# Interface review: a minibinder against a Reichenbachiella sigma factor

The surface this binder covers, on an RNA polymerase sigma factor from unclassified Reichenbachiella, is mostly helical. A hydrophobic stretch rich in leucine, isoleucine and methionine leads into a cluster of aromatic side chains and ends at a charged, polar rim. The binder has 83 residues and lays two helices along this surface.

Target sequence: MKKQQRESNGYEGLEDVALWALVAKSDLKALAYIYEKQYTNLYYFGLSCSKDEGLTEDAIQDLFIKVWDKRTSIHIKLSIKSYLISALRRIIIDKLTAQKKVLSVDGEFPEGFEPSLSVQDLMISEELDEERRGQIEHALSLLTKKQREMIYLRFFQEMSYDEIAESLKIRNQSVRNCIYEAMKIMKGSLSIILLVLGGLAHW

Starting binder sequence: MDEEEQEELRDRSRDGIVSMASEVLRLDVRIDSLMERSADDDDDDDDDEDDDELDRLLFLELLDTFARISKLMSNLLEERRRR

The two are predicted to dock like this:
Amino acid sequence: MKKQQRESNGYEGLEDVALWALVAKSDLKALAYIYEKQYTNLYYFGLSCSKDEGLTEDAIQDLFIKVWDKRTSIHIKLSIKSYLISALRRIIIDKLTAQKKVLSVDGEFPEGFEPSLSVQDLMISEELDEERRGQIEHALSLLTKKQREMIYLRFFQEMSYDEIAESLKIRNQSVRNCIYEAMKIMKGSLSIILLVLGGLAHW
Amino acid sequence: MDEEEQEELRDRSRDGIVSMASEVLRLDVRIDSLMERSADDDDDDDDDEDDDELDRLLFLELLDTFARISKLMSNLLEERRRR
């Protein structure tokens, strides 16, 4: 493990375990560093799930207050990111449930919990593209909410299958099956679109 | 736009559709390969890192194909409205 001492704010380059150990020792600046590095991902995850900026901002605030209050008892198993996403997801679900929104038909997602595209997580290019964002959102609309959430966590938040399984409290194989089936659904729709386009090109 | 230019645009649209069909077929084969490997696993922890990178690349290609097909569809619909 390489440790960097004279980086821009003294925390850059630390592995998650080392960075979290500093937070557990009441290093508030280490927590602020985590906040700065993770805020954008957490914000767009919360917004993509709730479509509510105020709820998302409140949930992130509650998250970091809880992390600080319980810093000595929190165990990071895989990564800081997977822990924060898991905790934020729970806080958002609890807030939506408290607003008397009923859980979805599946029972795992409250009304208003709608995983969708995060523009900041586009993987092919770091450039933002409004047309591309719209196409990605359309492709995701072909999927169930469970499939969309897993696609989002895997590919837009770049979580491993183990991290997703831990965050959602399900088996790794269930995550894989859901993601591969989602990709097969999306591919199937491409084939149909090409058949329609072939017909249009003939006329 | 004259008749020759209209015919040339129509030909380019057809070439784009054929090219995209070939790309979708390659995506289909690669997705099926991932599903077969997943179905054979009793314990995913041993080989998951290699599969994780491959499926990430495949998903990005899938999204890129969606974006390109949507652009092609928009161009074809605009071309038909001009008739």
């Amino acid at each position: 493990m390489k440790k960097q001492q004279r980086e821009s704010n003294g925390y850059e380059g630390l592995e998650d375990v080392a960075l979290w150990a500093l937070v557990a020792k009441s290093d508030l600046k280490a927590l602020a560093y985590i906040y700065e590095k993770q805020y954008t991902n957490l914000y767009y995850f919360g917004l993509s799930c709730s479509k509510d900026e105020g709820l998302t901002e409140d949930a992130i605030q509650d998250l970091f207050i809880k992390v600080w209050d319980k810093r000595t008892s929190i165990h990071i198993k895989l990564s800081i990111k997977s822990y924060l996403i898991s905790a934020l997801r729970r806080i958002i679900i609890d807030k939506l449930t408290a607003q008397k929104k009923v859980l979805s038909v599946d029972g795992e997602f409250p009304e208003g919990f709608e995983p969708s595209l995060s523009v900041q997580d586009l993987m092919i290019s770091e450039e933002l593209d409004e047309e591309r964002r719209g196409q990605i959102e359309h492709a995701l609309s072909l999927l169930t909410k469970k499939q969309r959430e897993m696609i989002y966590l895997r590919f837009f938040q770049e979580m491993s299958y183990d991290e997703i399984a831990e965050s959602l409290k399900i088996r790794n194989q269930s995550v894989r099956n859901c993601i591969y089936e989602a990709m097969k659904i999306m591919k199937g729709s491409l084939s149909i679109i090409l058949l329609v386009l072939g017909g249009l090109a003939h006329w | 736009m004259d008749e020759e230019e209209q015919e040339e645009l129509r030909d380019r649209s057809r070439d784009g559709i054929v090219s995209m069909a070939s790309e979708v077929l390659r995506l289909d084969v690669r997705i099926d390969s991932l599903m077969e490997r997943s179905a054979d696993d009793d314990d995913d922890d041993d080989d998951d890192e290699d599969d994780d990178e491959l499926d990430r690349l495949l998903f990005l290609e899938l999204l890129d194909t969606f974006a390109r097909i949507s652009k092609l569809m928009s161009n074809l619909l605009e071309e038909r409205r001009r008739r």

In the starting design, the binder's first helix sets V24 against target L190 and L194, D28 against K187, and L34 and M35 against Y180. Its second helix brings D52 and D55 to the rim around target R154 and Y161, F59 to F155 and F156, F66 to M186 and L190, and L72 and M73 to L197. All target residues discussed here are numbered above 100, and lower numbers belong to the binder.

Every structure and outcome below is computed, with each verdict resting on a model's assessment of the predicted interface and none on a laboratory measurement. Each round makes substitutions in the current lead, the best design so far, and is compared with it.

## The central hydrophobic stretch and its border

Round 1 makes D44K and F66Y, and predicted affinity is essentially unchanged. Position 44 lies in the binder's loop and has no lasting contact with either charge. Y66 keeps the phenylalanine's contacts with target A139, M186 and L190, and adds hydrogen bonds to S189 and the M186 backbone. Elsewhere, binder D48 loses its salt bridge to R176. The site appears to accept a hydroxyl, whose new bonds may only repay the cost of removing it from water. The starting design remains the lead.

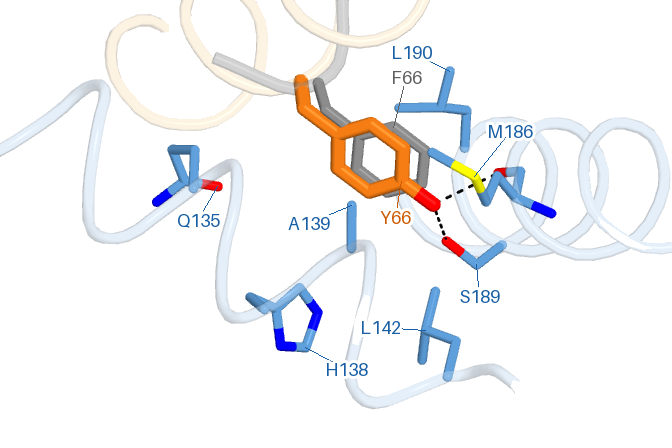
F66Y beside target A139, M186, S189 and L190, with the old side chain gray, the new one orange and target residues blue. Dashes in these pictures mark polar contacts in a single prediction; the discussion ignores those that don't recur across predictions.

Round 2 pairs V24Y with S70T, and predicted affinity decreases sharply. In the lead, V24 fits against target K187, L190 and L194, while S70 hydrogen-bonds to Q135. The variant cannot be placed reliably on the target, so its contacts are unknown. Tyrosine may be too large for the space valine fills, although threonine's added methyl group could also contribute.

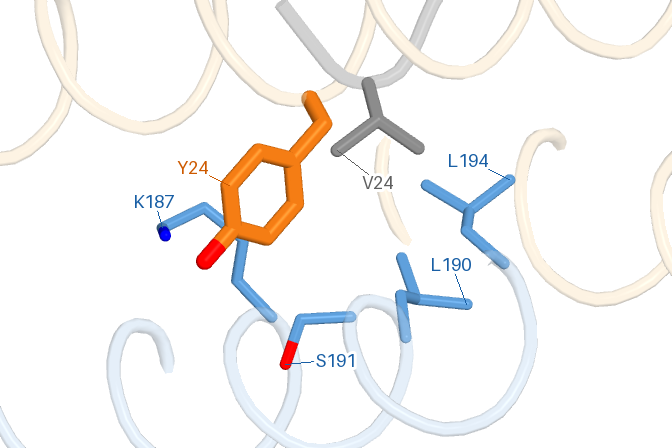
V24Y with target K187, L190, S191 and L194.

In round 3, D28S, L34I and D44E together are expected to reduce affinity. S28 still reaches target K187, but a hydrogen bond replaces the salt bridge. I34 keeps the contact with Y180, and loop position 44 stays uninvolved. The binder also loses the D55 salt bridge to R154 and the contacts of I31 with K184 and L63 with I136. Weaker charge pairing is a plausible cause, though no substitution is isolated.

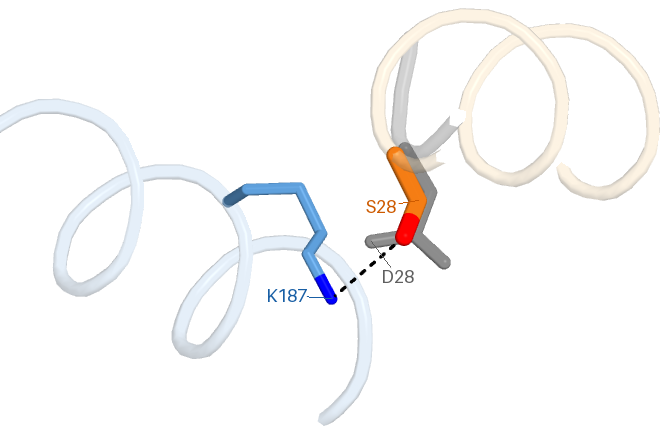
D28S next to target K187.

Round 4 introduces L58R, F59A and L63Y, with a large decrease in predicted affinity. These second-helix residues form a hydrophobic patch in the lead: L58 meets target M183, L63 meets I136, and F59 nestles among I151, F155, F156, M183 and M186. No dependable binding arrangement emerges for the variant. Removing the ring while adding a charge on one side and bulk on the other probably spoils the fit of the whole patch.

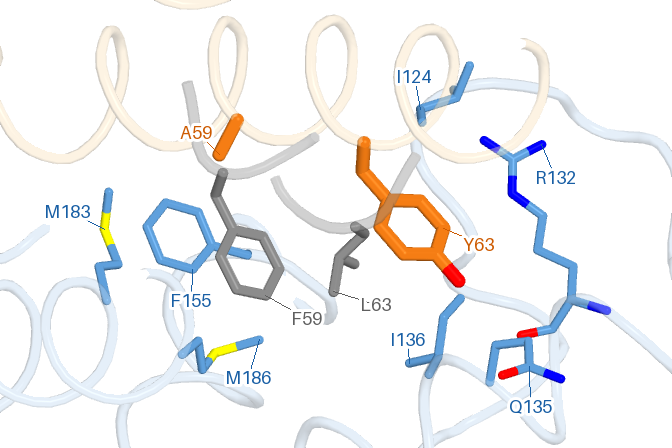
F59A and L63Y, laid onto the earlier design's pose, near target I136, F155, M183 and M186.

## Along the target's C-terminal helical face

Round 5 tries D51G and I69S, and predicted affinity increases. D51 only grazes target R176 and Y180, and G51 makes no persistent contact. I69 rests against L190, I193 and L194, whereas the smaller S69 just brushes its surroundings. Other binder residues gain contacts: A21 with L194, F66 with I193, and M73 with V196. Meanwhile, I17 loses G198 and R56 loses its salt bridge to E158.

A smaller residue at 69 may let its neighbours settle closer, and removing D51 may ease repulsion within a very acidic stretch of the binder. The two effects cannot be separated, and both substitutions pass into the current lead.

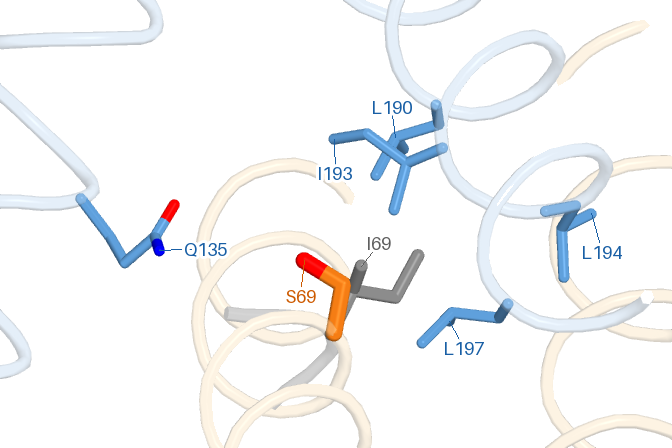
I69S among target Q135, L190, I193, L194 and L197.

Round 6 combines R10F and V24A, which is expected to reduce affinity. R10 has no regular partner, and F10 only skims target L200 and A201. A24 retains just a faint touch on L190 and L194, while binder A21 loses L194 and L76 loses L197 and A201. Taken with round 2, this suggests that position 24 needs a medium-sized hydrophobic side chain, though both rounds include another substitution.

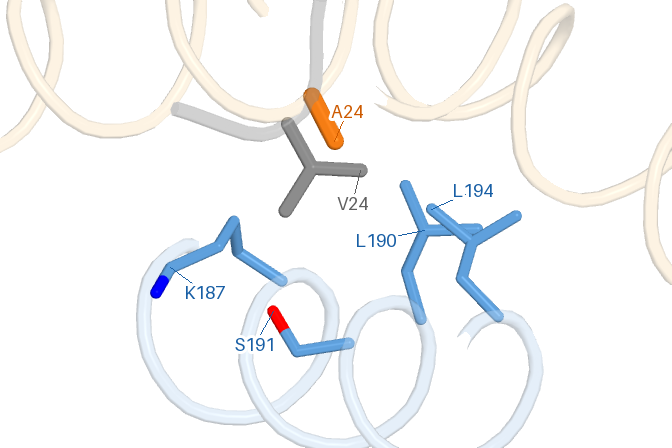
V24A facing target K187, L190, S191 and L194.

With M35L and F66Y in round 7, predicted affinity stays about level. M35 touches only target Y180 in the current lead, while L35 also reaches E181 and K184. Y66 again bonds to S189 and the M186 backbone, and binder S38 loses a hydrogen bond to Q173. As in round 1, extra hydrogen bonds at 66 come with no net benefit. The lead is unchanged.

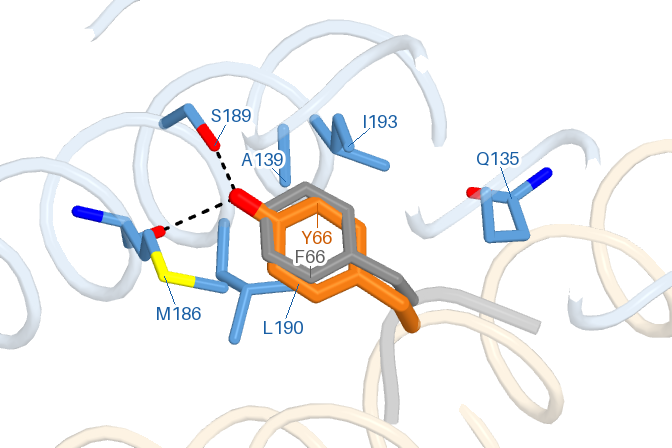
F66Y with target A139, M186, S189, L190 and I193.

Round 8 makes L72H and M73A, and predicted affinity falls steeply. L72 lies against target L197, which the more polar histidine hardly reaches. M73 spans V196, L197 and L200, while alanine keeps only L197. Binder A21 also loses L194. The likely explanation is that this nonpolar end of the target needs long hydrophobic side chains to cover it.

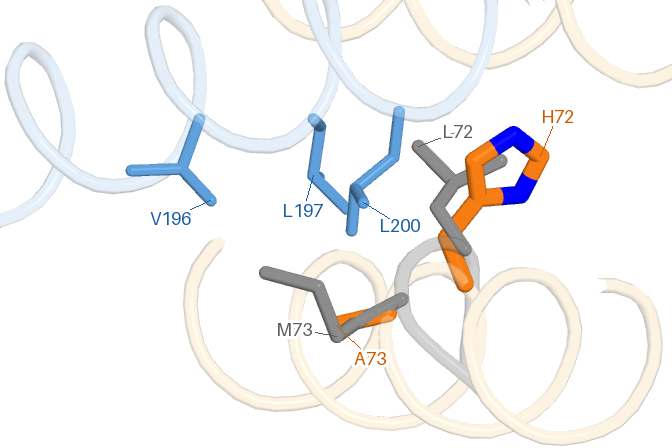
L72H and M73A opposite target V196, L197 and L200.

## The sites around the binder's aromatic rings

In round 9, D55K and F66V are expected to reduce affinity greatly. D55 sits against target F155 and hydrogen-bonds to Y161, whereas K55 has only a glancing contact with F155 and brings positive charge near R154. V66 keeps A139, M186 and L190 but loses S189 and I193. The binder shifts on the target: M20 and A21 leave L194, I17 gains L200 and A201, and D32 pairs with K187. Either the charge reversal or the lost ring could drive this rearrangement.

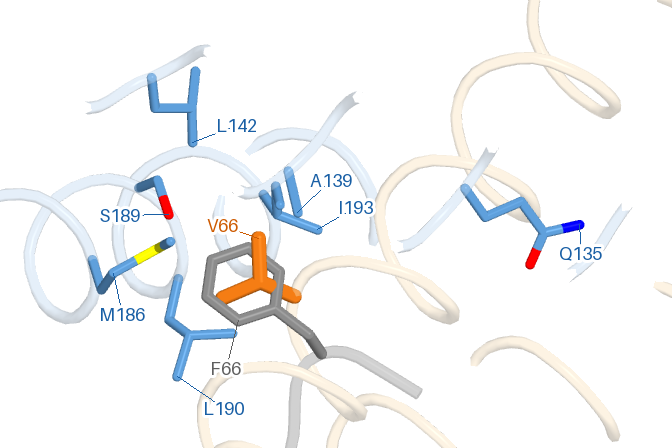
F66V near target A139, M186, S189, L190 and I193.

Round 10 brings I17V, F59V and L63I, and predicted affinity decreases by a wide margin. In the lead, I17 touches target L197, L63 touches I136, and F59 fills the site by F155 and F156. The variant's placement is too uncertain to read contacts from. All the replacements are hydrophobic, so size and shape seem to matter too. All are also β-branched, which tends to suit helices less well. Loss of the ring at 59 is shared with round 4, but so is a change at 63.

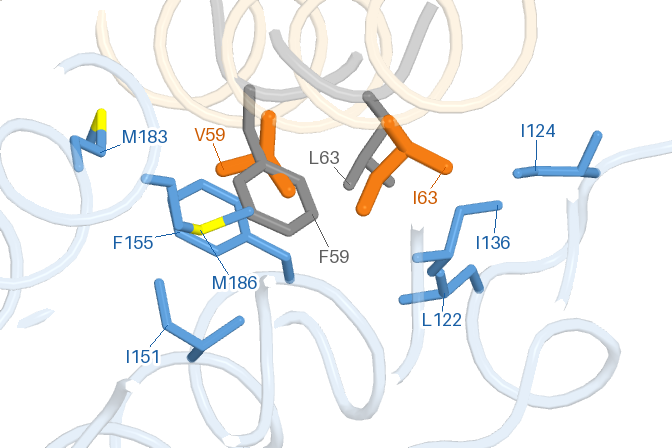
F59V and L63I with target I136, I151, F155, M183 and M186.

Round 11 tests L34I with F66Q, and predicted affinity decreases. Of the broad surface that F66 covers, glutamine retains only target L190. I34 gives up Y180 and makes a backbone hydrogen bond to R176. Nearby, binder I31 and D32 take up contacts with Y180 as S38 loses its own. A flexible amide is probably a poor substitute for a ring in the largely nonpolar site at 66, although L34I may share the responsibility.

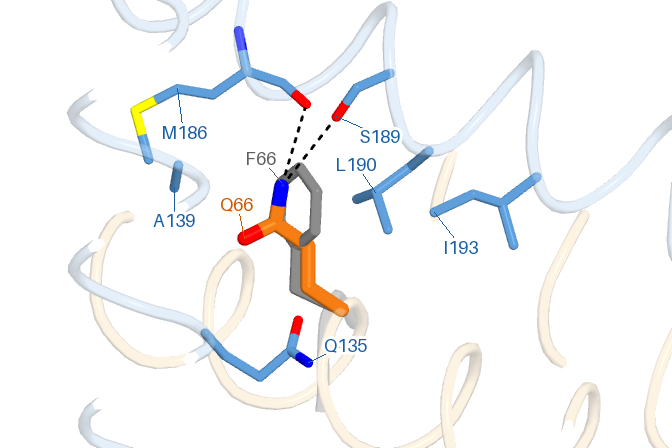
F66Q surrounded by target Q135, A139, M186, S189, L190 and I193.

## The surface under the first helix

Round 12 pairs D28S with L34Y and is expected to reduce affinity. In the current lead, D28 forms salt bridges with target K184 and K187, while serine merely rests against K187. Y34 keeps Y180 and adds a hydrogen bond to Y161. Binder R56 regains its salt bridge to E158, but A21, I31 and S38 lose contacts. The result agrees with round 3 in suggesting that these lysines favor an acidic partner, with the caveat that both rounds also replace L34.

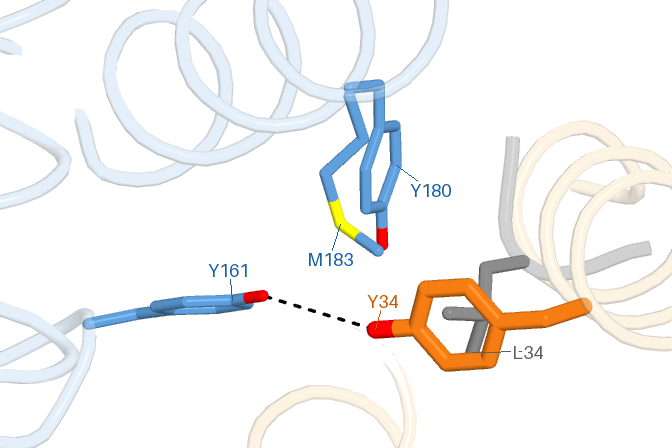
L34Y beside target Y161, Y180 and M183.

In round 13, M35L, E79V and R83Q are expected to enhance affinity. L35 again extends from target Y180 to E181 and K184. Positions 79 and 83, at the binder's C-terminal end, have no sustained target contact before or after. Elsewhere, D55 gains Y180, L63 gains L122 and S70 bonds to the R132 backbone, while S38 loses a hydrogen bond to Q173.

L35 makes the same contacts in round 7 without a net gain, so the contacts at the substituted positions do not explain this result. All three substitutions join the current lead.

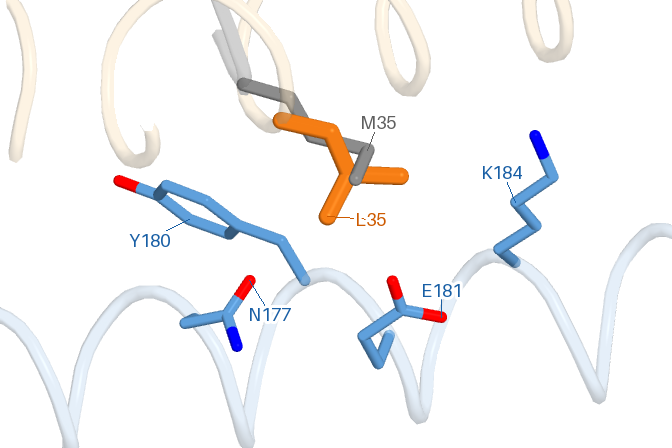
M35L with target N177, Y180, E181 and K184.

Round 14 makes R14K and A21F, and predicted affinity decreases. R14 donates a hydrogen bond to the backbone of target A201, whereas the shorter lysine only leans on that residue. F21 touches L194 as alanine does, so its bulk finds no new partner. Binder D48 regains a salt bridge to R176. The lost hydrogen bond, or crowding at 21, may outweigh that gain.

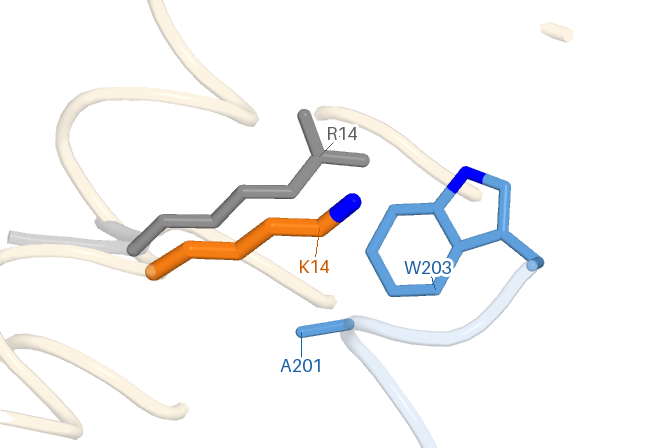
R14K near target A201 and W203.

## The polar rim and the adjoining aromatic cluster

Round 15 introduces D52E and F59W, and predicted affinity increases. E52 keeps the backbone hydrogen bond to target R154 and gives up the salt bridge to R176. Its longer side chain lies along R154, S160 and Y161 and bonds to the Y161 backbone. W59 retains I151, F155, F156 and M186 but no longer meets M183. Binder S38 gains a hydrogen bond to R176, and D48 reaches Y161, though close to the like-charged D162. D55 loses Y180.

The larger ring may fill its site better, and glutamate may have a more suitable reach along the rim, but neither is tested alone. Both substitutions are kept.

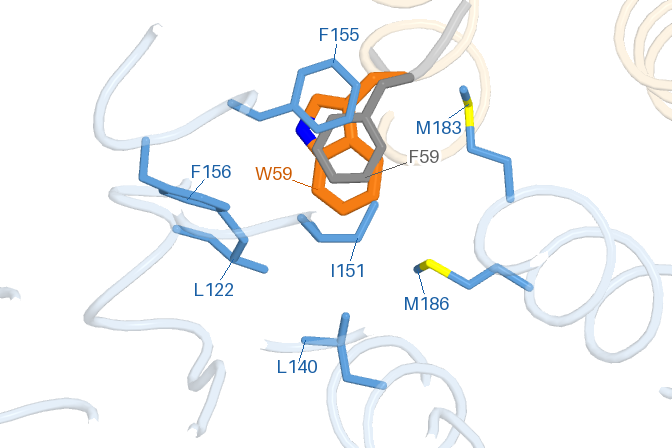
F59W among target I151, F155, F156, M183 and M186.

## The whole interface

The round 15 design is the best overall, with predicted affinity far above that of the start and a confidently modelled interface. It carries M35L, D51G, D52E, F59W, I69S, E79V and R83Q.

Final binder sequence: MDEEEQEELRDRSRDGIVSMASEVLRLDVRIDSLLERSADDDDDDDDDEDGEELDRLLWLELLDTFARSSKLMSNLLEVRRRQ

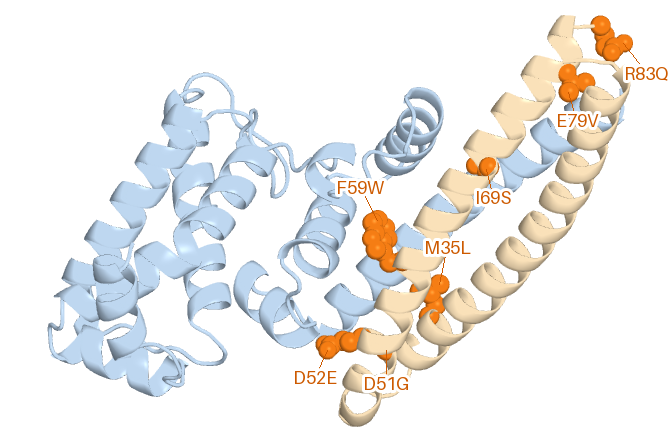
The whole final complex, with the target pale blue, the binder pale orange and side chains that differ from the start as orange spheres.

Because every round changes several residues, the preferences at single positions are inferences. The predictions favor aromatic anchors on the binder's second helix: tryptophan or phenylalanine at 59 against target F155 and F156, and phenylalanine at 66 against A139, M186 and L190, where tyrosine does about as well. Around these they favor valine at 24, leucine at 34, long hydrophobic residues at 72 and 73 over target L197, and small residues at 21 and 69.

At the edges, the predictions favor aspartate at binder position 28 facing target K184 and K187, acidic residues at 52 and 55 by R154 and Y161, and arginine at 14 to reach the A201 backbone. They argue against removing either anchor ring, making 24 much larger or smaller, shortening or adding polarity to the pair at 72 and 73, and giving up the negative charge at 28 or 55.